The surface this minibinder covered, on a NADAR domain-containing protein from the Patescibacteria group, was a patchwork of helices and loops carrying aromatic side chains among charged ones. The 63-residue binder met it with its second and third helices and an acidic C-terminal tail.

Target sequence: MNNQIGFYEGDFYSLSNFSAHEVVIEGVTYATAEHAYQVLKFSDSAQREKIKGAASAWLAREFGQSKKGRVENFDKIAVIKEIMRAKLLQHEDVRAALIKTGDSIILKNHPGDDGFWGCGADGTGQNVMGKIWMELRNEVAGKI

Starting binder: MTREEIIEMLVEVDDPEERWRLAAEWAKENHEAQGLEPDQLVDIILYEVAVKAGLFGEDDDDV

Co-folded model of the target and the binder:
């Protein structure tokens, strides 16, 4: 069996969308991957500016809960994967952390996770975020 | 103030900016004792608060 690595605590926190790694998406700089994701959910310019200016990733997430001004047919998996790819390409320490995971199973292991993005409380969740990191890990290694 | 105590206090705070600021302030003072960096500790604290307060919404939240 492969080892499992959670990125919520410890040495792999740079894989969290909340880590303090700026990302540039289509020429726009965001303070964290979370800021970028939450901004891109919206077409309304005032909401986008509010989220972009949030003092932390957590506040960006909170402001991003609004249902008003959302883009239609938001492909959340494709969007976050491109943001994560940009972060990976733009930060050597993120790339080094991802490579350090080897062939381990990467888990979003937050204790309150509901099981879509992460592994959920009982470890049976879909772990979509971890799967995206494992796909990107394969791309860095020349494996798709 | 312990980690459990700050979490219970923050469940009662309705304003998300105030909740974040109070968590950040506590984390700055307590992160060494927890063995974490301050921003990691804030993330953990606020996630636990959100769980206890029933603040998690739809699956498109990226925590």
């Amino acid at each position: 069996m492969n080892n499992q690595i959670g990125f919520y605590e410890g040495d792999f926190y740079s894989l969290s969308n909340f880590s303090a790694h700026e990302v540039v998406i289509e020429g726009v700089t965001y303070a964290t991957a979370e800021h970028a994701y939450q901004v891109l959910k919206f077409s309304d310019s005032a909401q986008r500016e509010k989220i972009k200016g949030a003092a932390s990733a957590w506040l960006a997430r909170e402001f991003g809960q609004s249902k008003k001004g959302r883009v239609e047919n938001f492909d959340k998996i494709a969007v976050i994967k491109e943001i994560m790819r940009a972060k990976l390409l733009q930060h050597e320490d993120v790339r080094a952390a991802l490579i350090k995971t080897g062939d381990s199973i990467i888990l979003k292991n937050h204790p309150g996770d509901d099981g879509f993005w992460g592994c959920g409380a009982d470890g049976t969740g879909q772990n979509v975020m971890g799967k995206i990191w494992m796909e990107l890990r394969n791309e860095v290694a020349g494996k798709i | 103030m312990t980690r459990e105590e700050i979490i219970e206090m923050l469940v009662e705070v309705d304003d998300p900016e105030e909740r974040w600021r109070l968590a950040a302030e506590w984390a700055k003072e307590n992160h060494e004792a927890q063995g974490l960096e301050p921003d990691q500790l804030v993330d953990i604290i606020l996630y636990e608060v959100a769980v206890k307060a029933g603040l998690f919404g739809e699956d498109d939240d990226d925590v």

At the outset, binder helix 2 lay against the target's A55, S56, L59, E62 and F63, helix 3 crossed Y8, Y13, F18, W58 and H110, and the tail reached K41, R70 and K108. All structures and shifts in binding described here were computed, and none was checked by experiment. Each round edited the best binder so far, called the baseline.

## Round 1: position 59

Changing D to Y at position 59 was predicted to be neutral. The aspartate had only grazed the target's K76, D114 and W117, whereas the tyrosine lay against R61, E62 and Q65 and hydrogen-bonded to E62. These added contacts brought no advantage, and the edit was dropped.

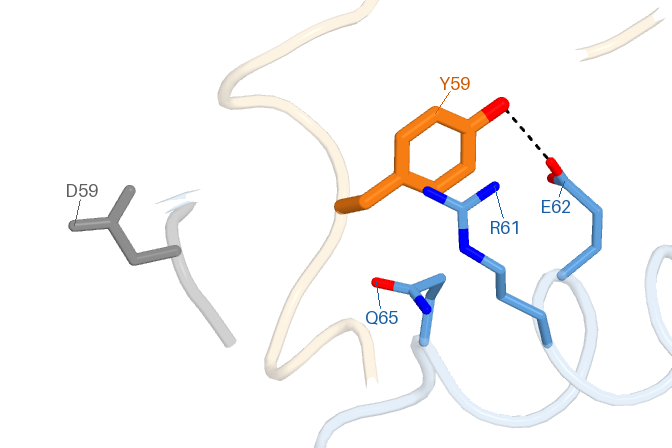
D to Y at position 59 near target R61, E62 and Q65, with the old binder overlaid on the new pose (old side chain gray, new orange, target blue). Only one of the repeated predictions is pictured each time, with dashes for its possible hydrogen bonds; the text counts only contacts that most of the models share.

## Round 2: position 60

With D to N at position 60, the design ranked about the same. Removing the charge cost the salt bridges to target K41 and R70, which suggests that they contributed little in this setting. The aspartate stayed.

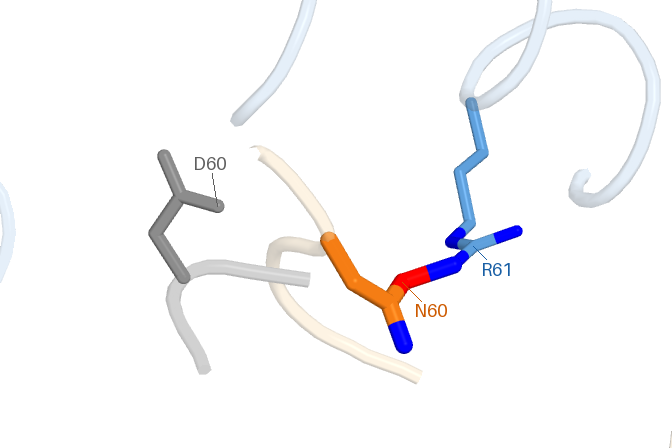
D to N at position 60 near target R61, with the old binder overlaid on the new pose.

## Round 3: position 62

The edit D to G at position 62 left the modelled interaction about as strong as before. It removed a carboxylate from beside target E34, and the backbone of binder V63 gained a hydrogen bond to that glutamate. Glycine's flexibility may have offset the relief, and it was not kept.

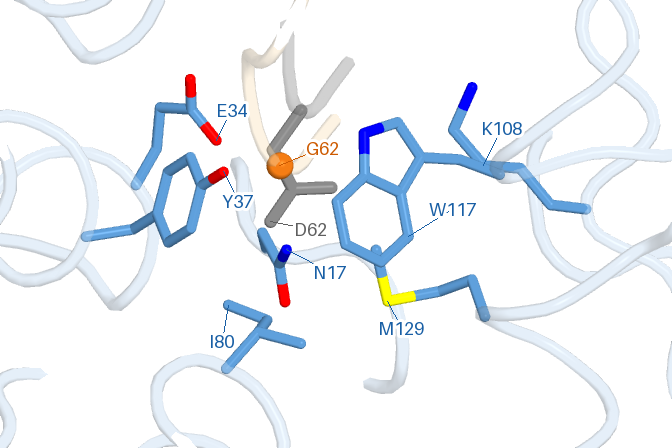
D to G at position 62, with target N17, E34, Y37 and W117.

## Round 4: position 56

Going from F to L at position 56 made no appreciable difference to predicted binding. The ring had rested on target R61, while the smaller leucine met G112, and binder D60 lost its salt bridge to target K41. The baseline was unchanged.

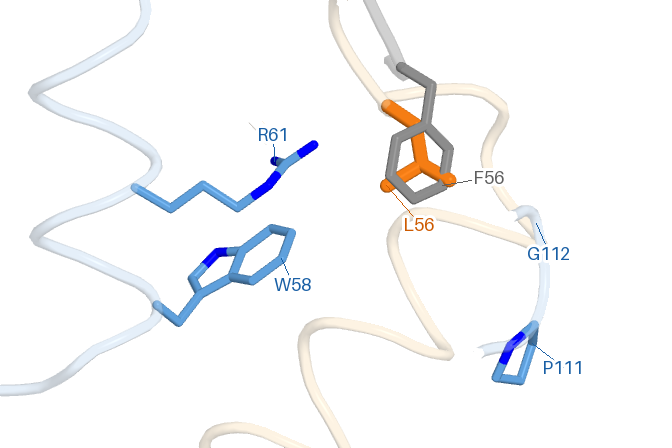
F to L at position 56, with target W58, R61, P111 and G112.

## Round 5: position 63

V to I at position 63 was predicted to be neutral and was set aside. Valine had touched target F18 and made a backbone hydrogen bond to K108, whereas isoleucine only brushed the surface. The terminus was apparently not yet an important anchor.

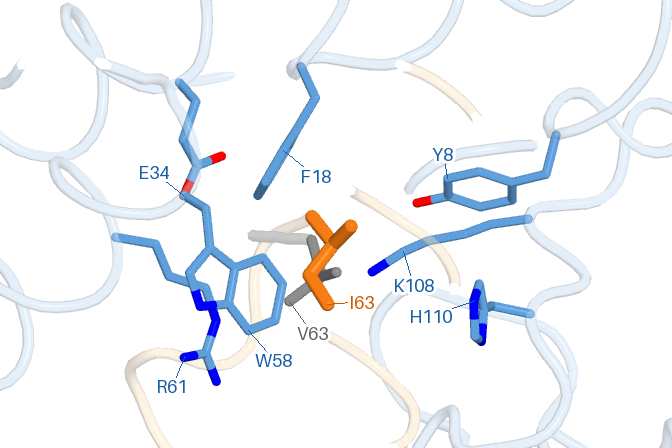
V to I at position 63, with target F18, E34 and K108.

## Round 6: position 40

In helix 3, Q to E at position 40 ranked level with the baseline. Glutamate, nearly the same shape as glutamine, preserved both the hydrogen bond to the backbone of target G10 and the contact with Y13. The new charge found no salt bridge, and the edit was not retained.

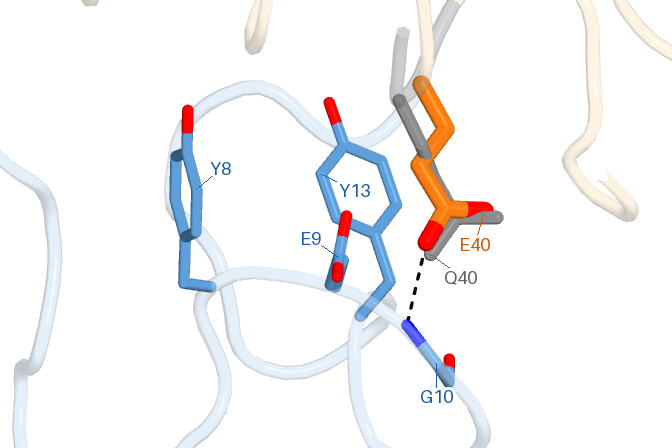
Q to E at position 40, with target G10 and Y13.

## Round 7: position 44

Predicted binding held steady after I to F at position 44. Isoleucine had sat against target Y8 and E9, and the larger ring reached Y13 as well. The smaller hydrophobic side chain seemed sufficient, and it remained.

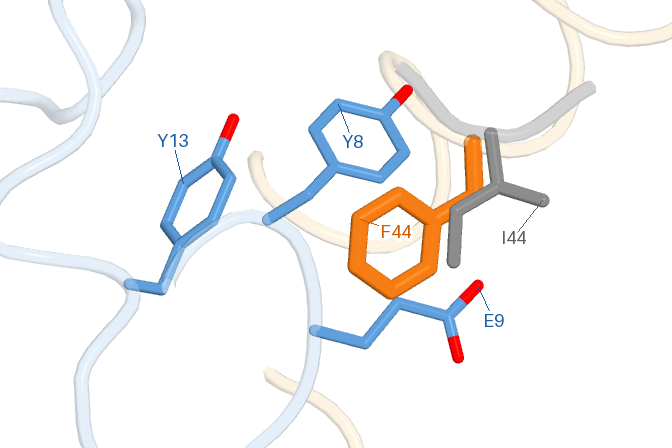
I to F at position 44, with target Y8, E9 and Y13.

## Round 8: position 40

Q to N at position 40 was predicted to boost binding and entered the baseline. The shorter amide still met target Y13 but gave up the hydrogen bond to G10, and binder D60 lost its salt bridge to target K41. These contact changes do not explain the gain.

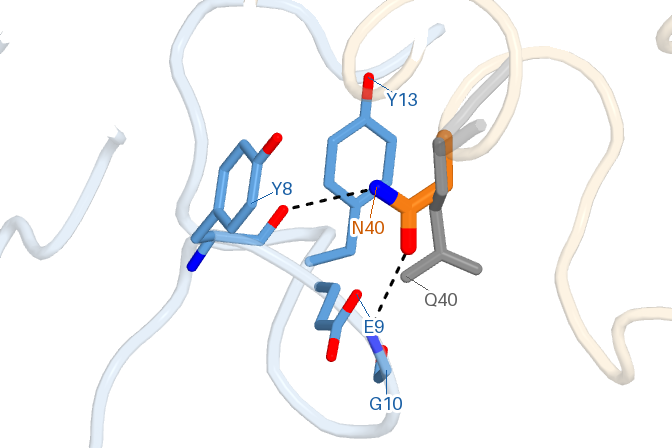
Q to N at position 40, with target Y8, E9, G10 and Y13.

## Round 9: position 60

On the new baseline, D to N at position 60 ranked worse and was discarded. The aspartate had only skimmed target K41 and Q65, while asparagine hydrogen-bonded to K76, touched F116 and made a backbone hydrogen bond to W117. Losing a negative charge near lysines might have outweighed this, but the same edit was neutral in round 2, so any such cost depended on context.

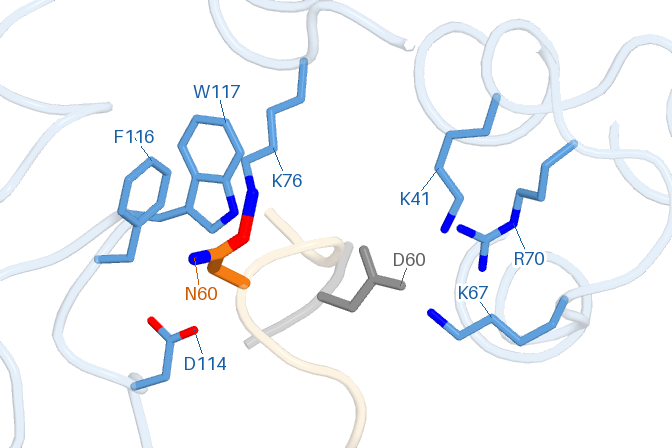
D to N at position 60, with target K41, K76, F116 and W117.

## Round 10: position 47

With Y to R at position 47, the modelled interaction got stronger, and the edit was carried forward. Arginine kept the tyrosine's contacts with target Y8, W58, H110 and P111 and added F18, while binder D39 picked up target Y13 and A20. A long side chain ending in a flat cation suits aromatic surroundings, which may have compensated for its closeness to the positive target K108.

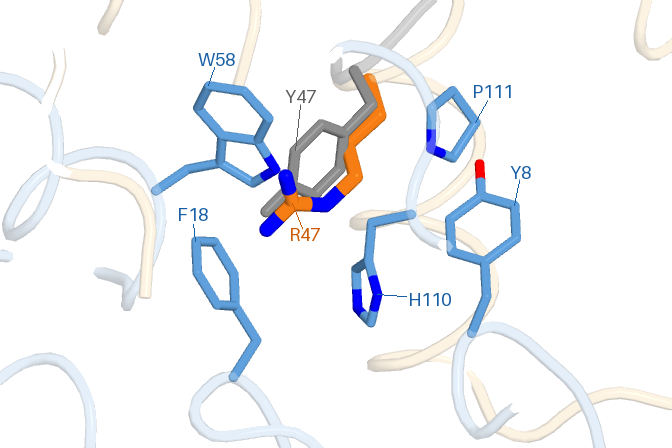
Y to R at position 47, with target Y8, F18, W58, H110 and P111.

## Round 11: positions 14, 60 and 63

Together, D to E at position 14, D to E at position 60 and V to P at position 63 were predicted to be deleterious. Position 14 had no lasting contact either way. Binder D60 had by now paired with target R61, a salt bridge that glutamate did not keep. Binder V63 had settled among target Y37, I80, W117 and M129, whereas proline hardly engaged the surface. The loss could not be assigned to one edit, and none was kept.

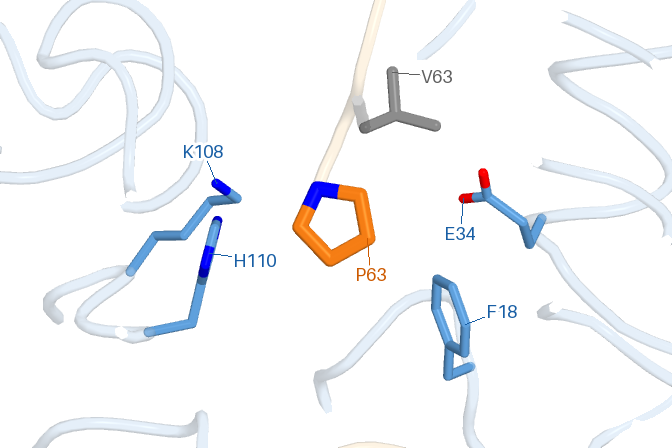
V to P at position 63 near target E34 and K108, with the old binder overlaid on the new pose.

## Round 12: position 63

Alone, V to P at position 63 was predicted to diminish binding, so valine stayed. Proline sat against target Y37, I80 and W117 but lost M129 and the backbone hydrogen bond to N17, perhaps because it has no backbone NH. Binder F56 and D60 also let go of target R61. New polar contacts from binder D62 to target Q38, K41 and Q65 evidently did not make up the difference.

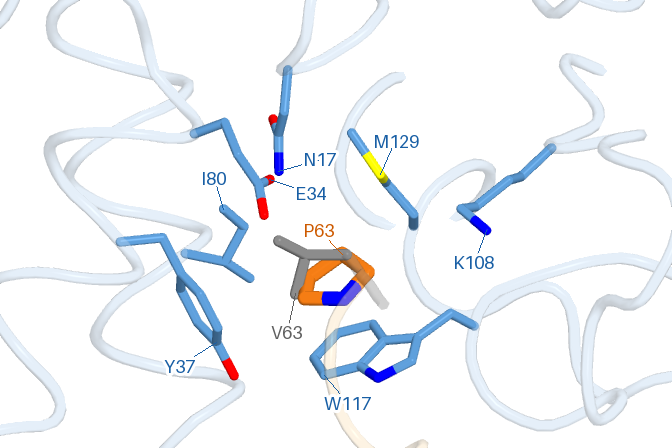
V to P at position 63, with target N17, Y37, I80, W117 and M129.

## Round 13: position 17

In helix 2, E to A at position 17 ranked worse and was rejected. Glutamate had leaned on target L59, which alanine scarcely reached. Contacts along helix 3 also changed, but the simplest reading is that the glutamate's methylene groups supplied useful packing.

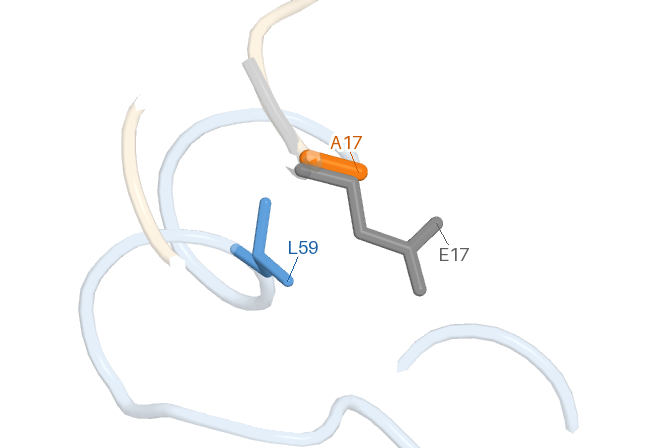
E to A at position 17, with target L59.

## Round 14: position 62

After D to A at position 62, the modelled interaction got far weaker, and the baseline stood. The aspartate had formed a salt bridge with target R61 and a backbone hydrogen bond to K108. Alanine kept neither, and binder D60 and D61 lost their links to target R61 and Y37, respectively. D62 seemed now to organize the tail, unlike in round 3, when it sat beside a like charge and was dispensable.

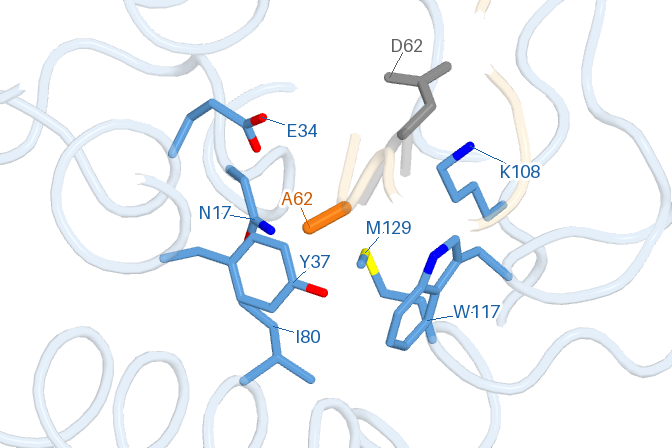
D to A at position 62, with target E34, K108 and W117.

## Round 15: positions 49, 56 and 63

The combination of V to A at position 49, F to L at position 56 and V to P at position 63 was predicted to be beneficial, and all three joined the baseline. Position 49 made no persistent target contact before or after. Leucine kept target W58 and G112 but released R61, which hydrogen-bonded to the proline's backbone. Proline retained target Y37, I80 and W117, though not N17 or M129. Elsewhere, binder R19 gained a salt bridge to target E62 and binder N40 a hydrogen bond to the backbone of target A20, while binder W20 left target S56.

Leucine alone had been neutral on an earlier baseline, proline alone had ranked worse, and alanine was never tried separately. The edits may have cooperated, but none can take individual credit.

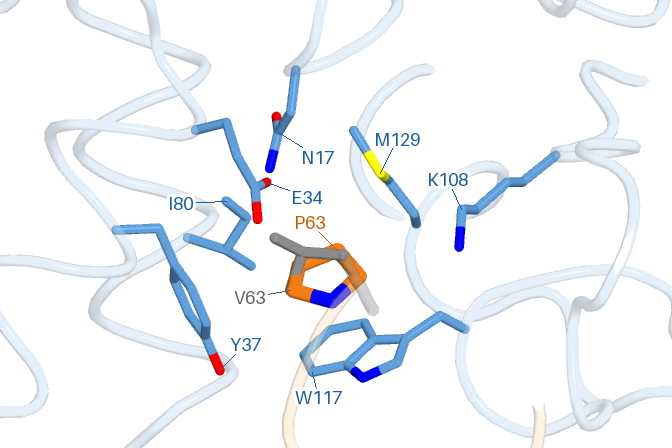
V to P at position 63, with target Y37, I80 and W117.

## Round 16: positions 40, 59 and 62

A design carrying N to V at position 40, D to E at position 59 and D to L at position 62 ranked far worse and was dropped. The binder shifted on the target. Valine kept target Y13 but lost the hydrogen bond to A20, while glutamate preserved the salt bridge to target K67. Leucine gave up the aspartate's polar network with target Q38, K41, Q65 and W117, a plausible cause that this round did not isolate.

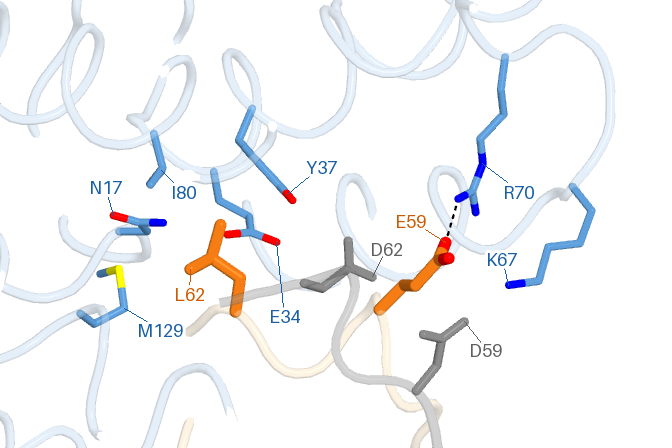
D to L at position 62 and D to E at position 59, with target E34, Y37, K67 and R70.

## Round 17: positions 43, 47 and 62

D to N at position 43, R to Q at position 47 and D to E at position 62 were jointly predicted to diminish binding greatly, and none was adopted. Asparagine still bonded to the backbone of target A57 and W58 but lost S56. Glutamine no longer reached target Y8 or F18. The longer acid at position 62 lost target K41 and Q65 and approached the like charge of E34. Any of these changes could have contributed.

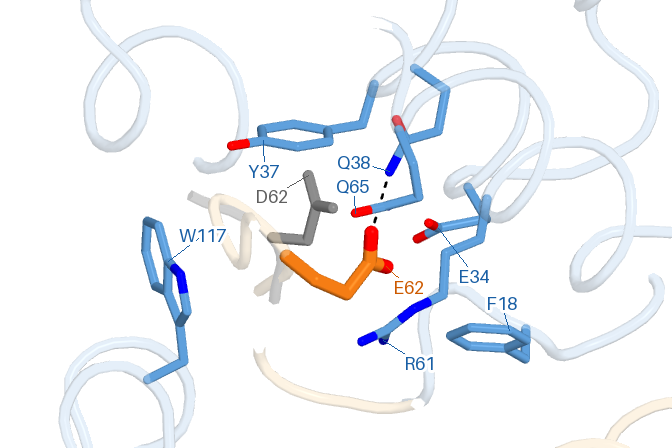
D to E at position 62, with target E34, Q38, R61, Q65 and W117.

## The resulting design

The best design came from round 15 and ranked far better than the start. It carried Q to N at position 40, Y to R at position 47, V to A at position 49, F to L at position 56 and V to P at position 63.

Final binder: MTREEIIEMLVEVDDPEERWRLAAEWAKENHEAQGLEPDNLVDIILREAAVKAGLLGEDDDDP

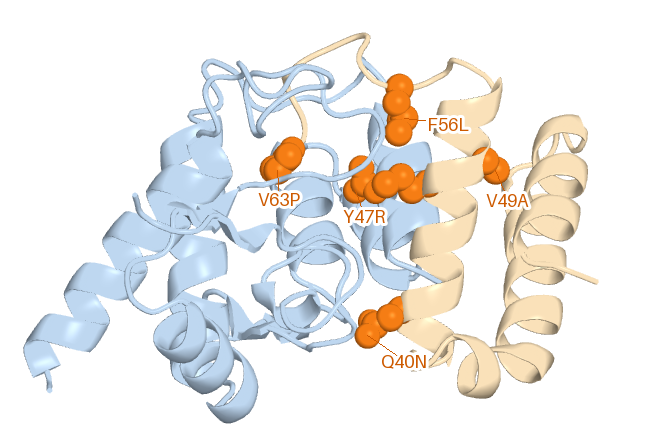
The final complex, with the target pale blue, the binder pale orange and the side chains that differ from the start as orange spheres.

The predictions favor a binder whose third helix covers the target's aromatic patch around Y8, Y13, F18 and W58. They prefer arginine to tyrosine at position 47, and a short amide to glutamine or glutamate at position 40. Binder D43 supplies hydrogen bonds to target S56, A57 and W58, although it was never tested alone, and isoleucine suffices at position 44. On helix 2, position 17 appears to need enough length to reach target L59.

In the tail, the predictions favor aspartate at position 60, near target K76, and especially at position 62, among target Q38, K41, R61 and Q65. A compact nonpolar residue at position 63 fits against target Y37, I80 and W117, with proline favored only alongside the edits at positions 49 and 56. They argue against trimming position 17 or replacing D60 or D62 in the improved designs, even though both aspartates looked expendable at the start. Extra contacts alone, as with the aromatic rings at positions 44 and 59, were no guarantee of stronger predicted binding.